# Nanobody substitutions against an Imm8 family immunity protein

The target is an Imm8 family immunity protein from Saccharibacillus.

Target sequence: MLKPELQSFTVAQESCGEEADDFLIQIELDIGAESMQGSETFVIDVISPTRLEKTLELNETEFGRGMLITRNYDVSRVRSSIQKRLQTCSGETWAEIASNLSKYFRWEYD

Starting nanobody binder, numbered sequentially: QVQLQESGGGLVQAGGSLRLSCAASGSISNINEMGWYRQAPGKQREFVAISDEGLPMYAGSVKGRFTISRDNAKNTVYLQMNSLEPEDTAVYYCNVRDDYGDYWGQGTQVTVSA

Computed backbone of the complex, before any changes:
């Protein structure tokens, strides 16, 4: 079983409102497999409940794939949550790992 | 009573380098993370970098140009800023989190001229 490894965590964009709990940040993750060279980029939106509610005021509904909902702007906790999810995305090949990752993250080749 | 002492800001020409420092002192328990944020005039404070026990995290706008590091013995975090651009002009704030809360510095001005 190959395991995914997080090689880079980048806050690519931030949108923060007046209130501390009003935020949407976009995280780019470079993820590879252990002992392999290179990585592929995945993206996830990290959104607060307050910001999500504002989004729903504009659009009645939203699909949840590629979204991590969190109460507080806490990049370290976000990374920890992402790391725990990665532990469940093992596979026999990189293609299998990437398929499992794409259930939660948006893959750059989607 | 946590005190943060920031230093290393200043005026520099584009392409230049600066190194920011922030030392935490006072009644500090275990420091979980130390990091840097910045705020340009008329903009909201934005994330720059965080160092904790794991992989350092960076904003995309500074990745590859800025490097965060820390000296745990001195409770000090550093931000090495290379290839500075006018868009990096901002007040840079140190942030420290320990077991009891978040602490913020008063900020140090970084100005990058064309």
């Amino acid at each position: 079983m190959l395991k995914p490894e997080l090689q880079s965590f980048t806050v690519a964009q931030e949108s923060c409102g007046e209130e501390a709990d009003d935020f949407l940040i976009q995280i780019e993750l470079d993820i590879g497999a252990e002992s392999m060279q290179g990585s592929e980029t995945f993206v996830i939106d990290v959104i607060s409940p307050t910001r999500l509610e504002k989004t729903l005021e504009l659009n009645e509904t939203e699909f949840g794939r590629g979204m991590l909902i969190t109460r507080n702007y806490d990049v370290s906790r976000v990374r920890s949550s992402i790391q725990k999810r990665l532990q469940t995305c093992s596979g026999e090949t990189w293609a299998e790992i990437a398929s499992n990752l794409s259930k939660y993250f948006r893959w750059e080749y989607d | 009573q946590v005190q943060l002492q920031e230093s290393g800001g200043g005026l520099v020409q584009a392409g230049g380098s600066l190194r920011l420092s922030c030392a935490a002192s006072g009644s500090i328990s275990n420091i979980n993370e130390m990091g840097w944020y910045r705020q340009a005039p008329g903009k909201q404070r934005e994330f720059v970098a965080i160092s904790d026990e794991g992989l350092p995290m960076y904003a995309g706008s500074v990745k590859g140009r800025f490097t965060i590091s820390r000296d745990n013995a001195k409770n000090t975090v550093y931000l090495q800023m290379n290839s500075l651009e006018p868009e990096d002009t901002a007040v840079y704030y140190c942030n420290v989190r320990d077991d009891y809360g978040d602490y913020w510095g008063q900020g140090t001005q970084v100005t990058v001229s064309a």

All structures and binding outcomes here are computed, not measured.

## Round 1

In which direction does tyrosine in place of the binder's Gly54 push binding?

Prediction: Upward. Glycine at this CDR2 position only grazes the target's Arg79, whereas tyrosine packs against it. Aromatic rings lie well along arginine side chains, which may explain the gain. The binder's Glu33 also loses an unfavorable closeness to the target's Asp74. Tyr54 enters the working design.

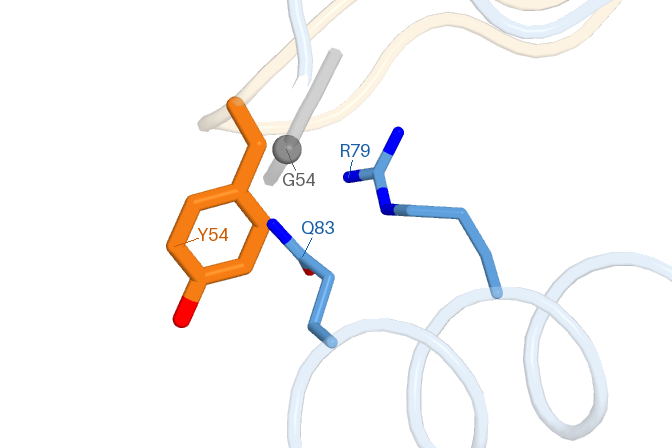
Tyrosine in place of Gly54 near the target's Arg79 and Gln83, with the old residue gray, the new one orange and target residues blue. Here and below, any dashes link polar atoms that lie close in one sampled model; the description keeps to bonds found in a majority of the models.

## Round 2

With glutamine in place of Asp52, tryptophan in place of Tyr58 and histidine in place of Arg97, would the binder hold on more firmly?

Prediction: No, far less firmly, and its placement becomes uncertain. In the working design, Asp52 (CDR2) and Arg97 (CDR3) form salt bridges with the target's Arg79 and Asp74, respectively, while Tyr58 (CDR2) bonds backbone to backbone with the target's Phe9 and Val11. Removing both charges is a plausible cause, but no single substitution can be blamed.

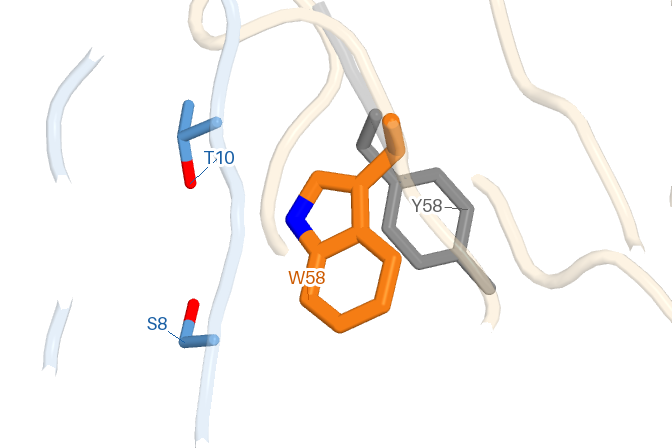
Tryptophan in place of Tyr58, laid onto the earlier pose near the target's Ser8 and Thr10.

## Round 3

Is isoleucine in place of Glu33 likely to strengthen binding?

Prediction: No, it probably weakens it greatly, leaving no dependable model of the complex. This CDR1 glutamate hydrogen-bonds to the target's Ser76. Isoleucine cannot, and its branched, nonpolar bulk may fit poorly there. The working design keeps Glu33.

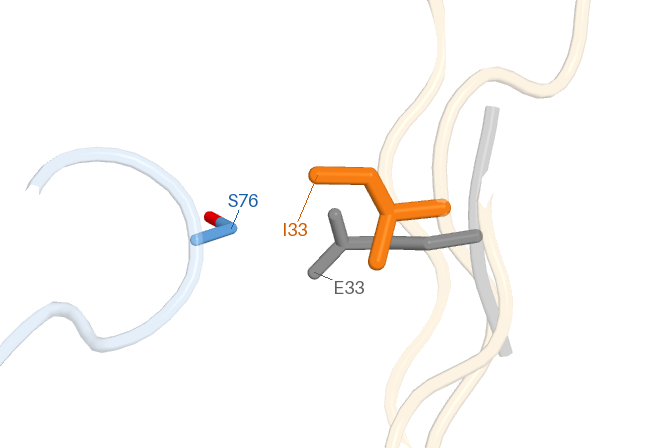
Isoleucine in place of Glu33, beside the target's Ser76.

## Round 4

Is the interaction likely to be reinforced by phenylalanine in place of Tyr58?

Prediction: No, likely left as is. Both residues make the same backbone hydrogen bonds with the target's Phe9 and Val11, so the tyrosine hydroxyl appears dispensable. The binder's Lys63 gains a salt bridge to the target's Asp30 without evident benefit. Tyr58 stays.

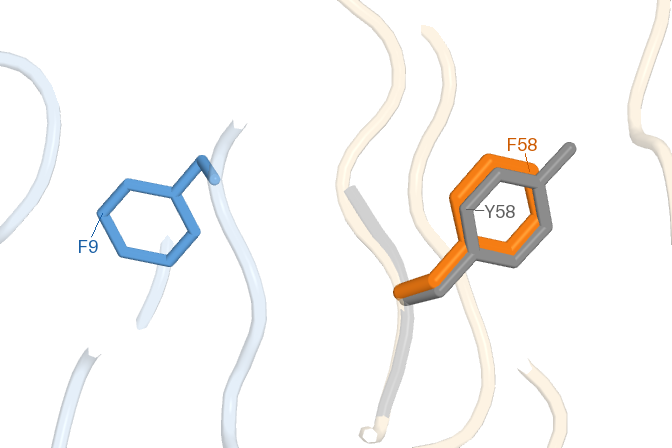
Phenylalanine in place of Tyr58, with the target's Phe9.

## Round 5

How would glycine in place of Arg97 change the interaction?

Prediction: It would weaken it severely, and the binder has no reliable position. Glycine offers nothing to replace the salt bridge with the target's Asp74, suggesting that this charge pair anchors CDR3. Arg97 remains.

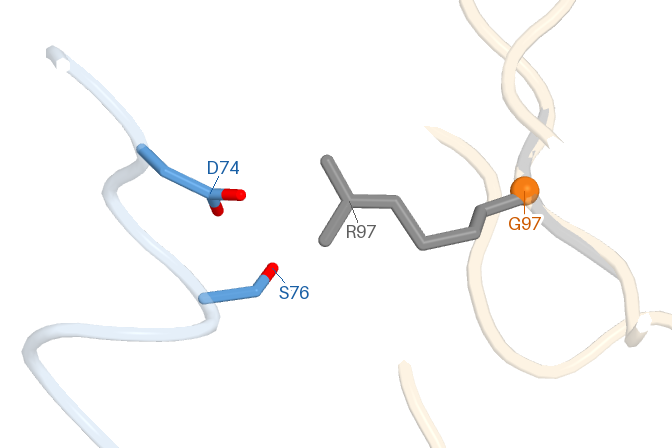
Glycine in place of Arg97, overlaid on the earlier pose with the target's Asp74 and Ser76.

## Round 6

Is the variant with glutamate in place of Arg97 expected to keep, gain or lose binding?

Prediction: Likely to lose a great deal, again with no trustworthy arrangement. Glutamate would bring a negative charge toward the target's Asp74, turning attraction into repulsion. Since glycine also fares badly, losing arginine may be damaging enough by itself. The substitution is dropped.

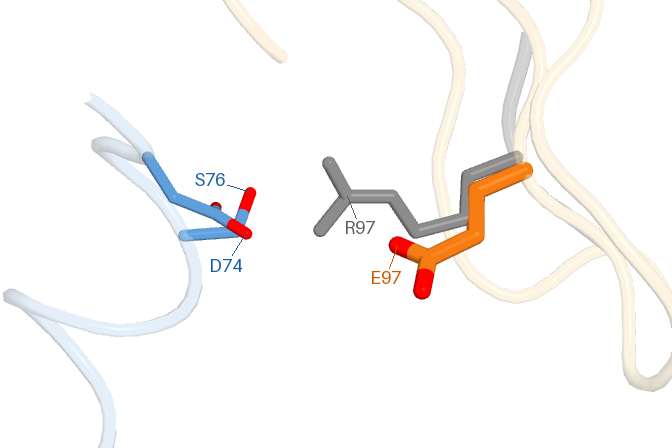
Glutamate in place of Arg97, near the target's Asp74 and Ser76.

## Round 7

Which way does valine in place of Pro56 move binding?

Prediction: Sharply downward, with the docking left in doubt. This CDR2 proline only brushes the target's Phe9, so contacts do not explain the loss. Its rigid ring may hold the neighboring binder residues in position. Pro56 is retained.

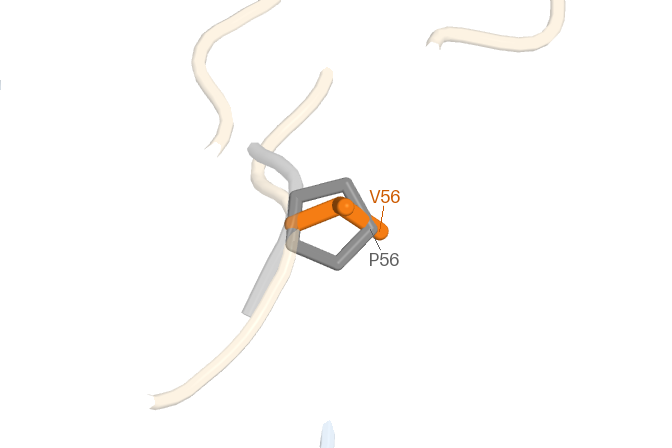
Valine in place of Pro56, with no target residue close enough to be drawn.

## Round 8

Would the binder grip more firmly with phenylalanine in place of Ile50?

Prediction: No, much less firmly, and no convincing complex emerges. Ile50, in CDR2, packs against the target's Val75. Phenylalanine is also hydrophobic, but its large, rigid ring may overfill the space beside that helix. The working design is unchanged.

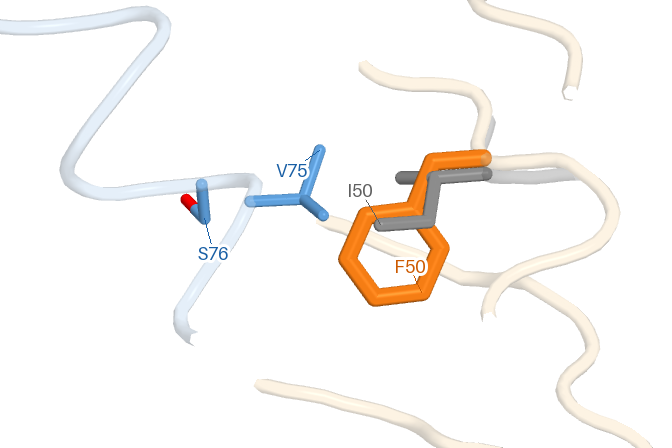
Phenylalanine in place of Ile50, with the target's Val75 and Ser76.

## Round 9

Is phenylalanine in place of Ala59 likely to strengthen binding?

Prediction: No, it probably weakens it. Alanine at this CDR2 position lightly touches the target's Thr10 and Val11, while phenylalanine packs against Val11 and Glu14. The added contact does not pay off, perhaps because the ring strains the adjacent backbone pairing or screens Glu14 from water. Ala59 stays.

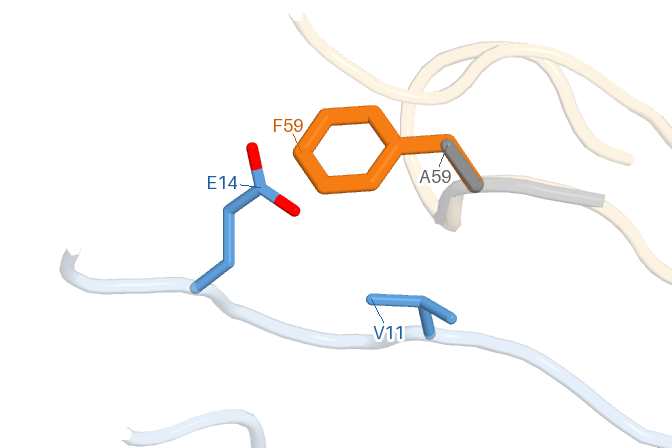
Phenylalanine in place of Ala59, against the target's Val11 and Glu14.

## Round 10

Is the interaction likely to be reinforced by methionine in place of Leu55?

Prediction: Yes, likely reinforced. This CDR2 leucine packs against the target's Leu6, Gln7 and Ser8, and its backbone hydrogen-bonds to the target's Arg79. Methionine keeps the first two contacts and packs against Arg79 instead of bonding to it. Its longer, flexible chain may bridge strand and helix better, even though the binder's Glu33 again lies near the target's Asp74. Met55 joins the working design.

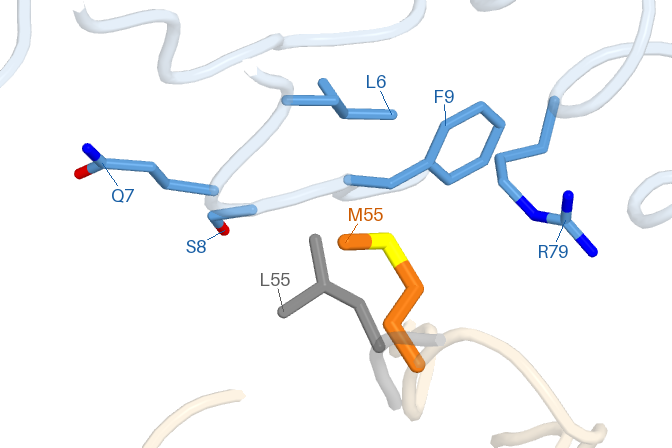
Methionine in place of Leu55, among the target's Leu6, Gln7, Ser8, Phe9 and Arg79.

## Round 11

How would histidine in place of Tyr54 change the interaction?

Prediction: It would weaken it. Histidine still rests on the target's Arg79, but the binder's Met55 no longer does. A smaller, more polar ring may cover the arginine less well. The binder's Ile50 gains packing on the target's Val75, and the like charges of Glu33 and the target's Asp74 separate, but neither compensates. Tyr54 remains.

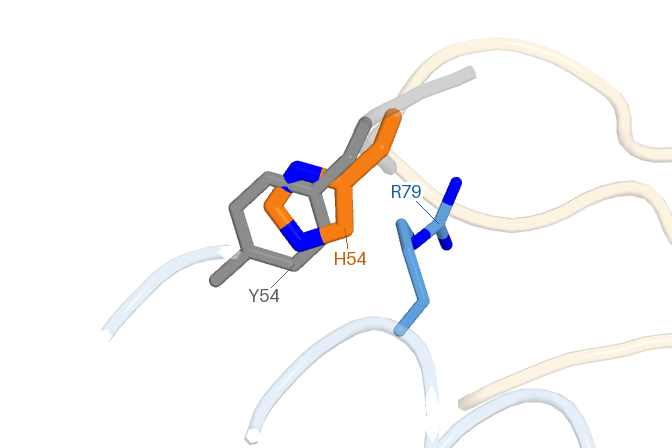
Histidine in place of Tyr54, beside the target's Arg79.

## Round 12

With aspartate in place of Tyr54, is the binder expected to keep, gain or lose binding?

Prediction: Likely to lose it heavily. Aspartate keeps the packing on the target's Arg79, adds a salt bridge to it and hydrogen-bonds to the target's Gln83. These favorable-looking contacts do not explain the result. Possibly a second acid beside the binder's Asp52 costs more than it returns, and a broad ring serves better. The substitution is discarded.

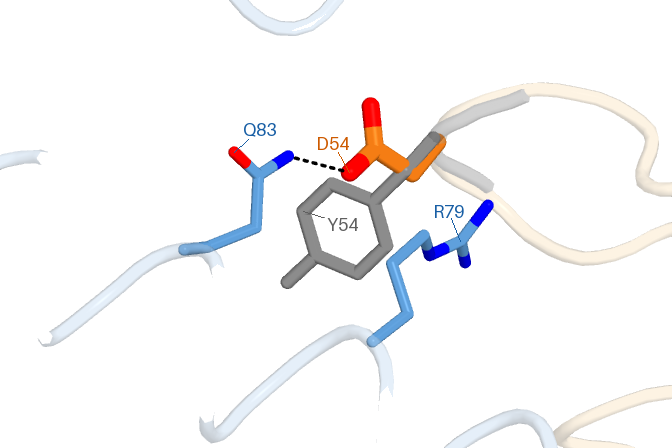
Aspartate in place of Tyr54, with the target's Arg79 and Gln83.

## Round 13

In which direction does tryptophan in place of Asp52 push binding?

Prediction: Steeply downward. The salt bridge to the target's Arg79 gives way to packing on Arg79 and Gln83. The binder's Glu33 pairs with that arginine instead, while its Tyr54 and Met55 lose their packing on it. The bulky ring seems to disrupt the whole cluster. Asp52 is kept.

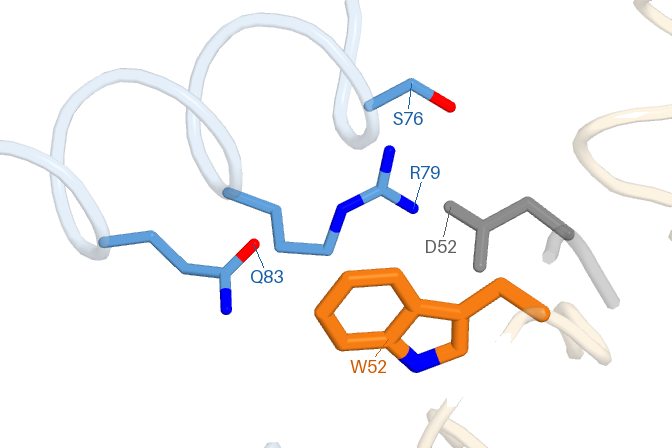
Tryptophan in place of Asp52, near the target's Ser76, Arg79 and Gln83.

## Round 14

Would the binder hold on more firmly with glutamate in place of Asp52?

Prediction: No, less firmly. The salt bridge with the target's Arg79 survives, but the binder's Met55 stops packing on that residue. The loss is milder than with tryptophan, suggesting that both negative charge and short reach matter. The working design keeps aspartate.

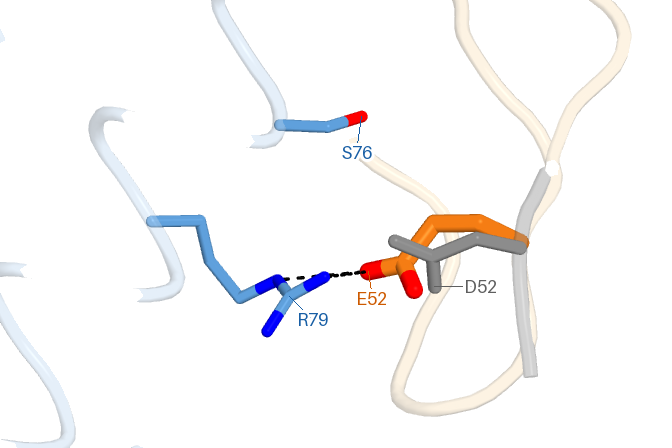
Glutamate in place of Asp52, with the target's Ser76 and Arg79.

## Round 15

Are tyrosine in place of Asn32, alanine in place of Glu33 and valine in place of Ile50 together likely to strengthen binding?

Prediction: Yes, likely. Asn32, in CDR1, has no stable target contact, whereas tyrosine hydrogen-bonds to the target's Asp74 and Arg77 and packs against Ser76 and Arg77. Ala33 gives up the hydrogen bond to the target's Ser76 but removes a negative charge near Asp74. Val50 packs against the target's Val75, which Ile50 only skims by this stage.

The binder's Tyr37 and Arg97 also gain contacts with the target's Tyr73, and its Asp52 packs against the target's Ser76. Smaller side chains may let the helix settle closer, but credit cannot be divided among the substitutions. All three enter the working design.

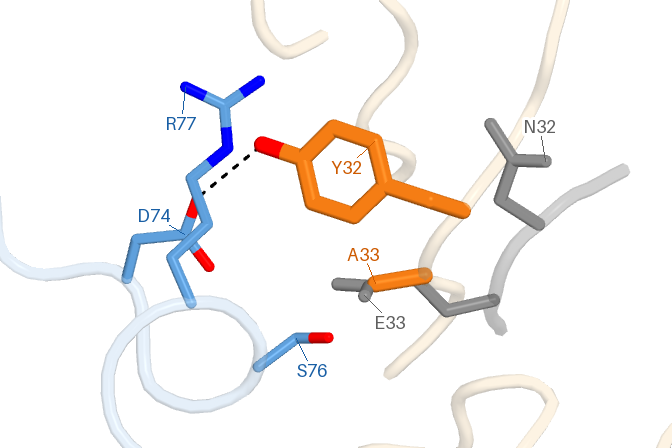
Tyrosine in place of Asn32 and alanine in place of Glu33, near the target's Asp74, Ser76 and Arg77.

## Round 16

Is the interaction likely to be reinforced by histidine in place of Asp52?

Prediction: No, likely undermined badly, with the binder's placement unresolved. Aspartate now packs against and hydrogen-bonds to the target's Ser76, besides pairing with Arg79. Histidine is bulkier and lacks the negative charge, so it probably cannot fill these roles. Asp52 stays.

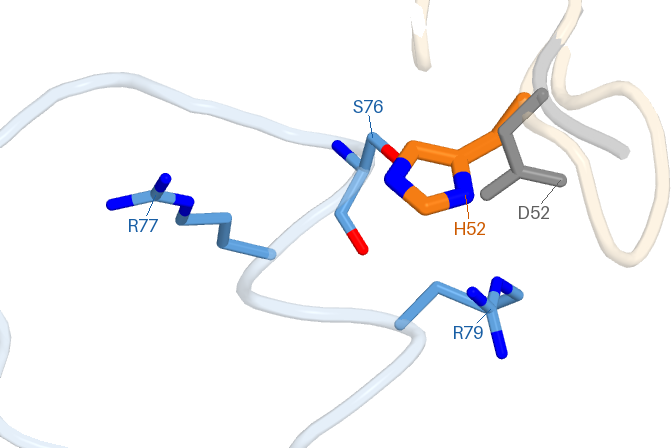
Histidine in place of Asp52, superimposed on the earlier pose with the target's Ser76, Arg77 and Arg79.

## What the predictions favor

The best design comes from round 15 and carries Tyr32, Ala33, Val50, Tyr54 and Met55. Its interface is modelled with confidence, and its predicted binding is far better than the starting design's.

Final sequence: QVQLQESGGGLVQAGGSLRLSCAASGSISNIYAMGWYRQAPGKQREFVAVSDEYMPMYAGSVKGRFTISRDNAKNTVYLQMNSLEPEDTAVYYCNVRDDYGDYWGQGTQVTVSA

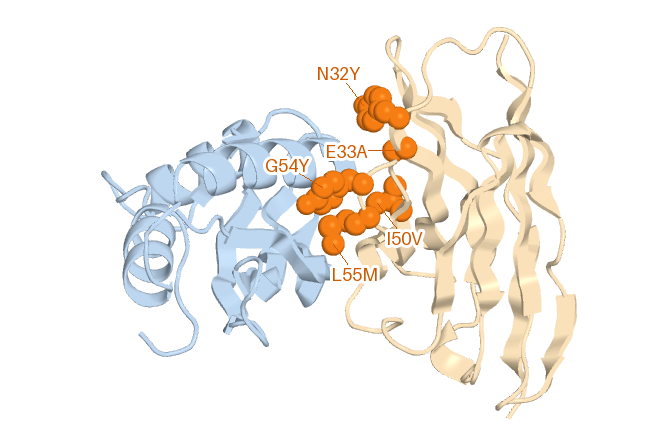
The final complex, with the target pale blue, the binder pale orange and side chains that differ from the start as orange spheres.

The predictions favor two charged anchors on the binder: Arg97 facing the target's Asp74, and the short, acidic Asp52 facing its Arg79. Around that arginine, they favor a broad aromatic ring at binder position 54 and flexible methionine at 55, with Met57 packing alongside. Tyr32, Ala33 and Val50 suit the stretch from the target's Asp74 to Arg77 as a set.

Along the target's strand, binder residues 58 and 60 pair backbone to backbone with Val11, and either tyrosine or phenylalanine serves at 58. The framework residues Phe47 and Lys63 add further contacts.

The predictions argue against replacing either anchor or Pro56, against phenylalanine at 50 or 59, against isoleucine at 33, and against histidine or aspartate at 54. An extra contact, even a salt bridge, does not by itself improve predicted binding.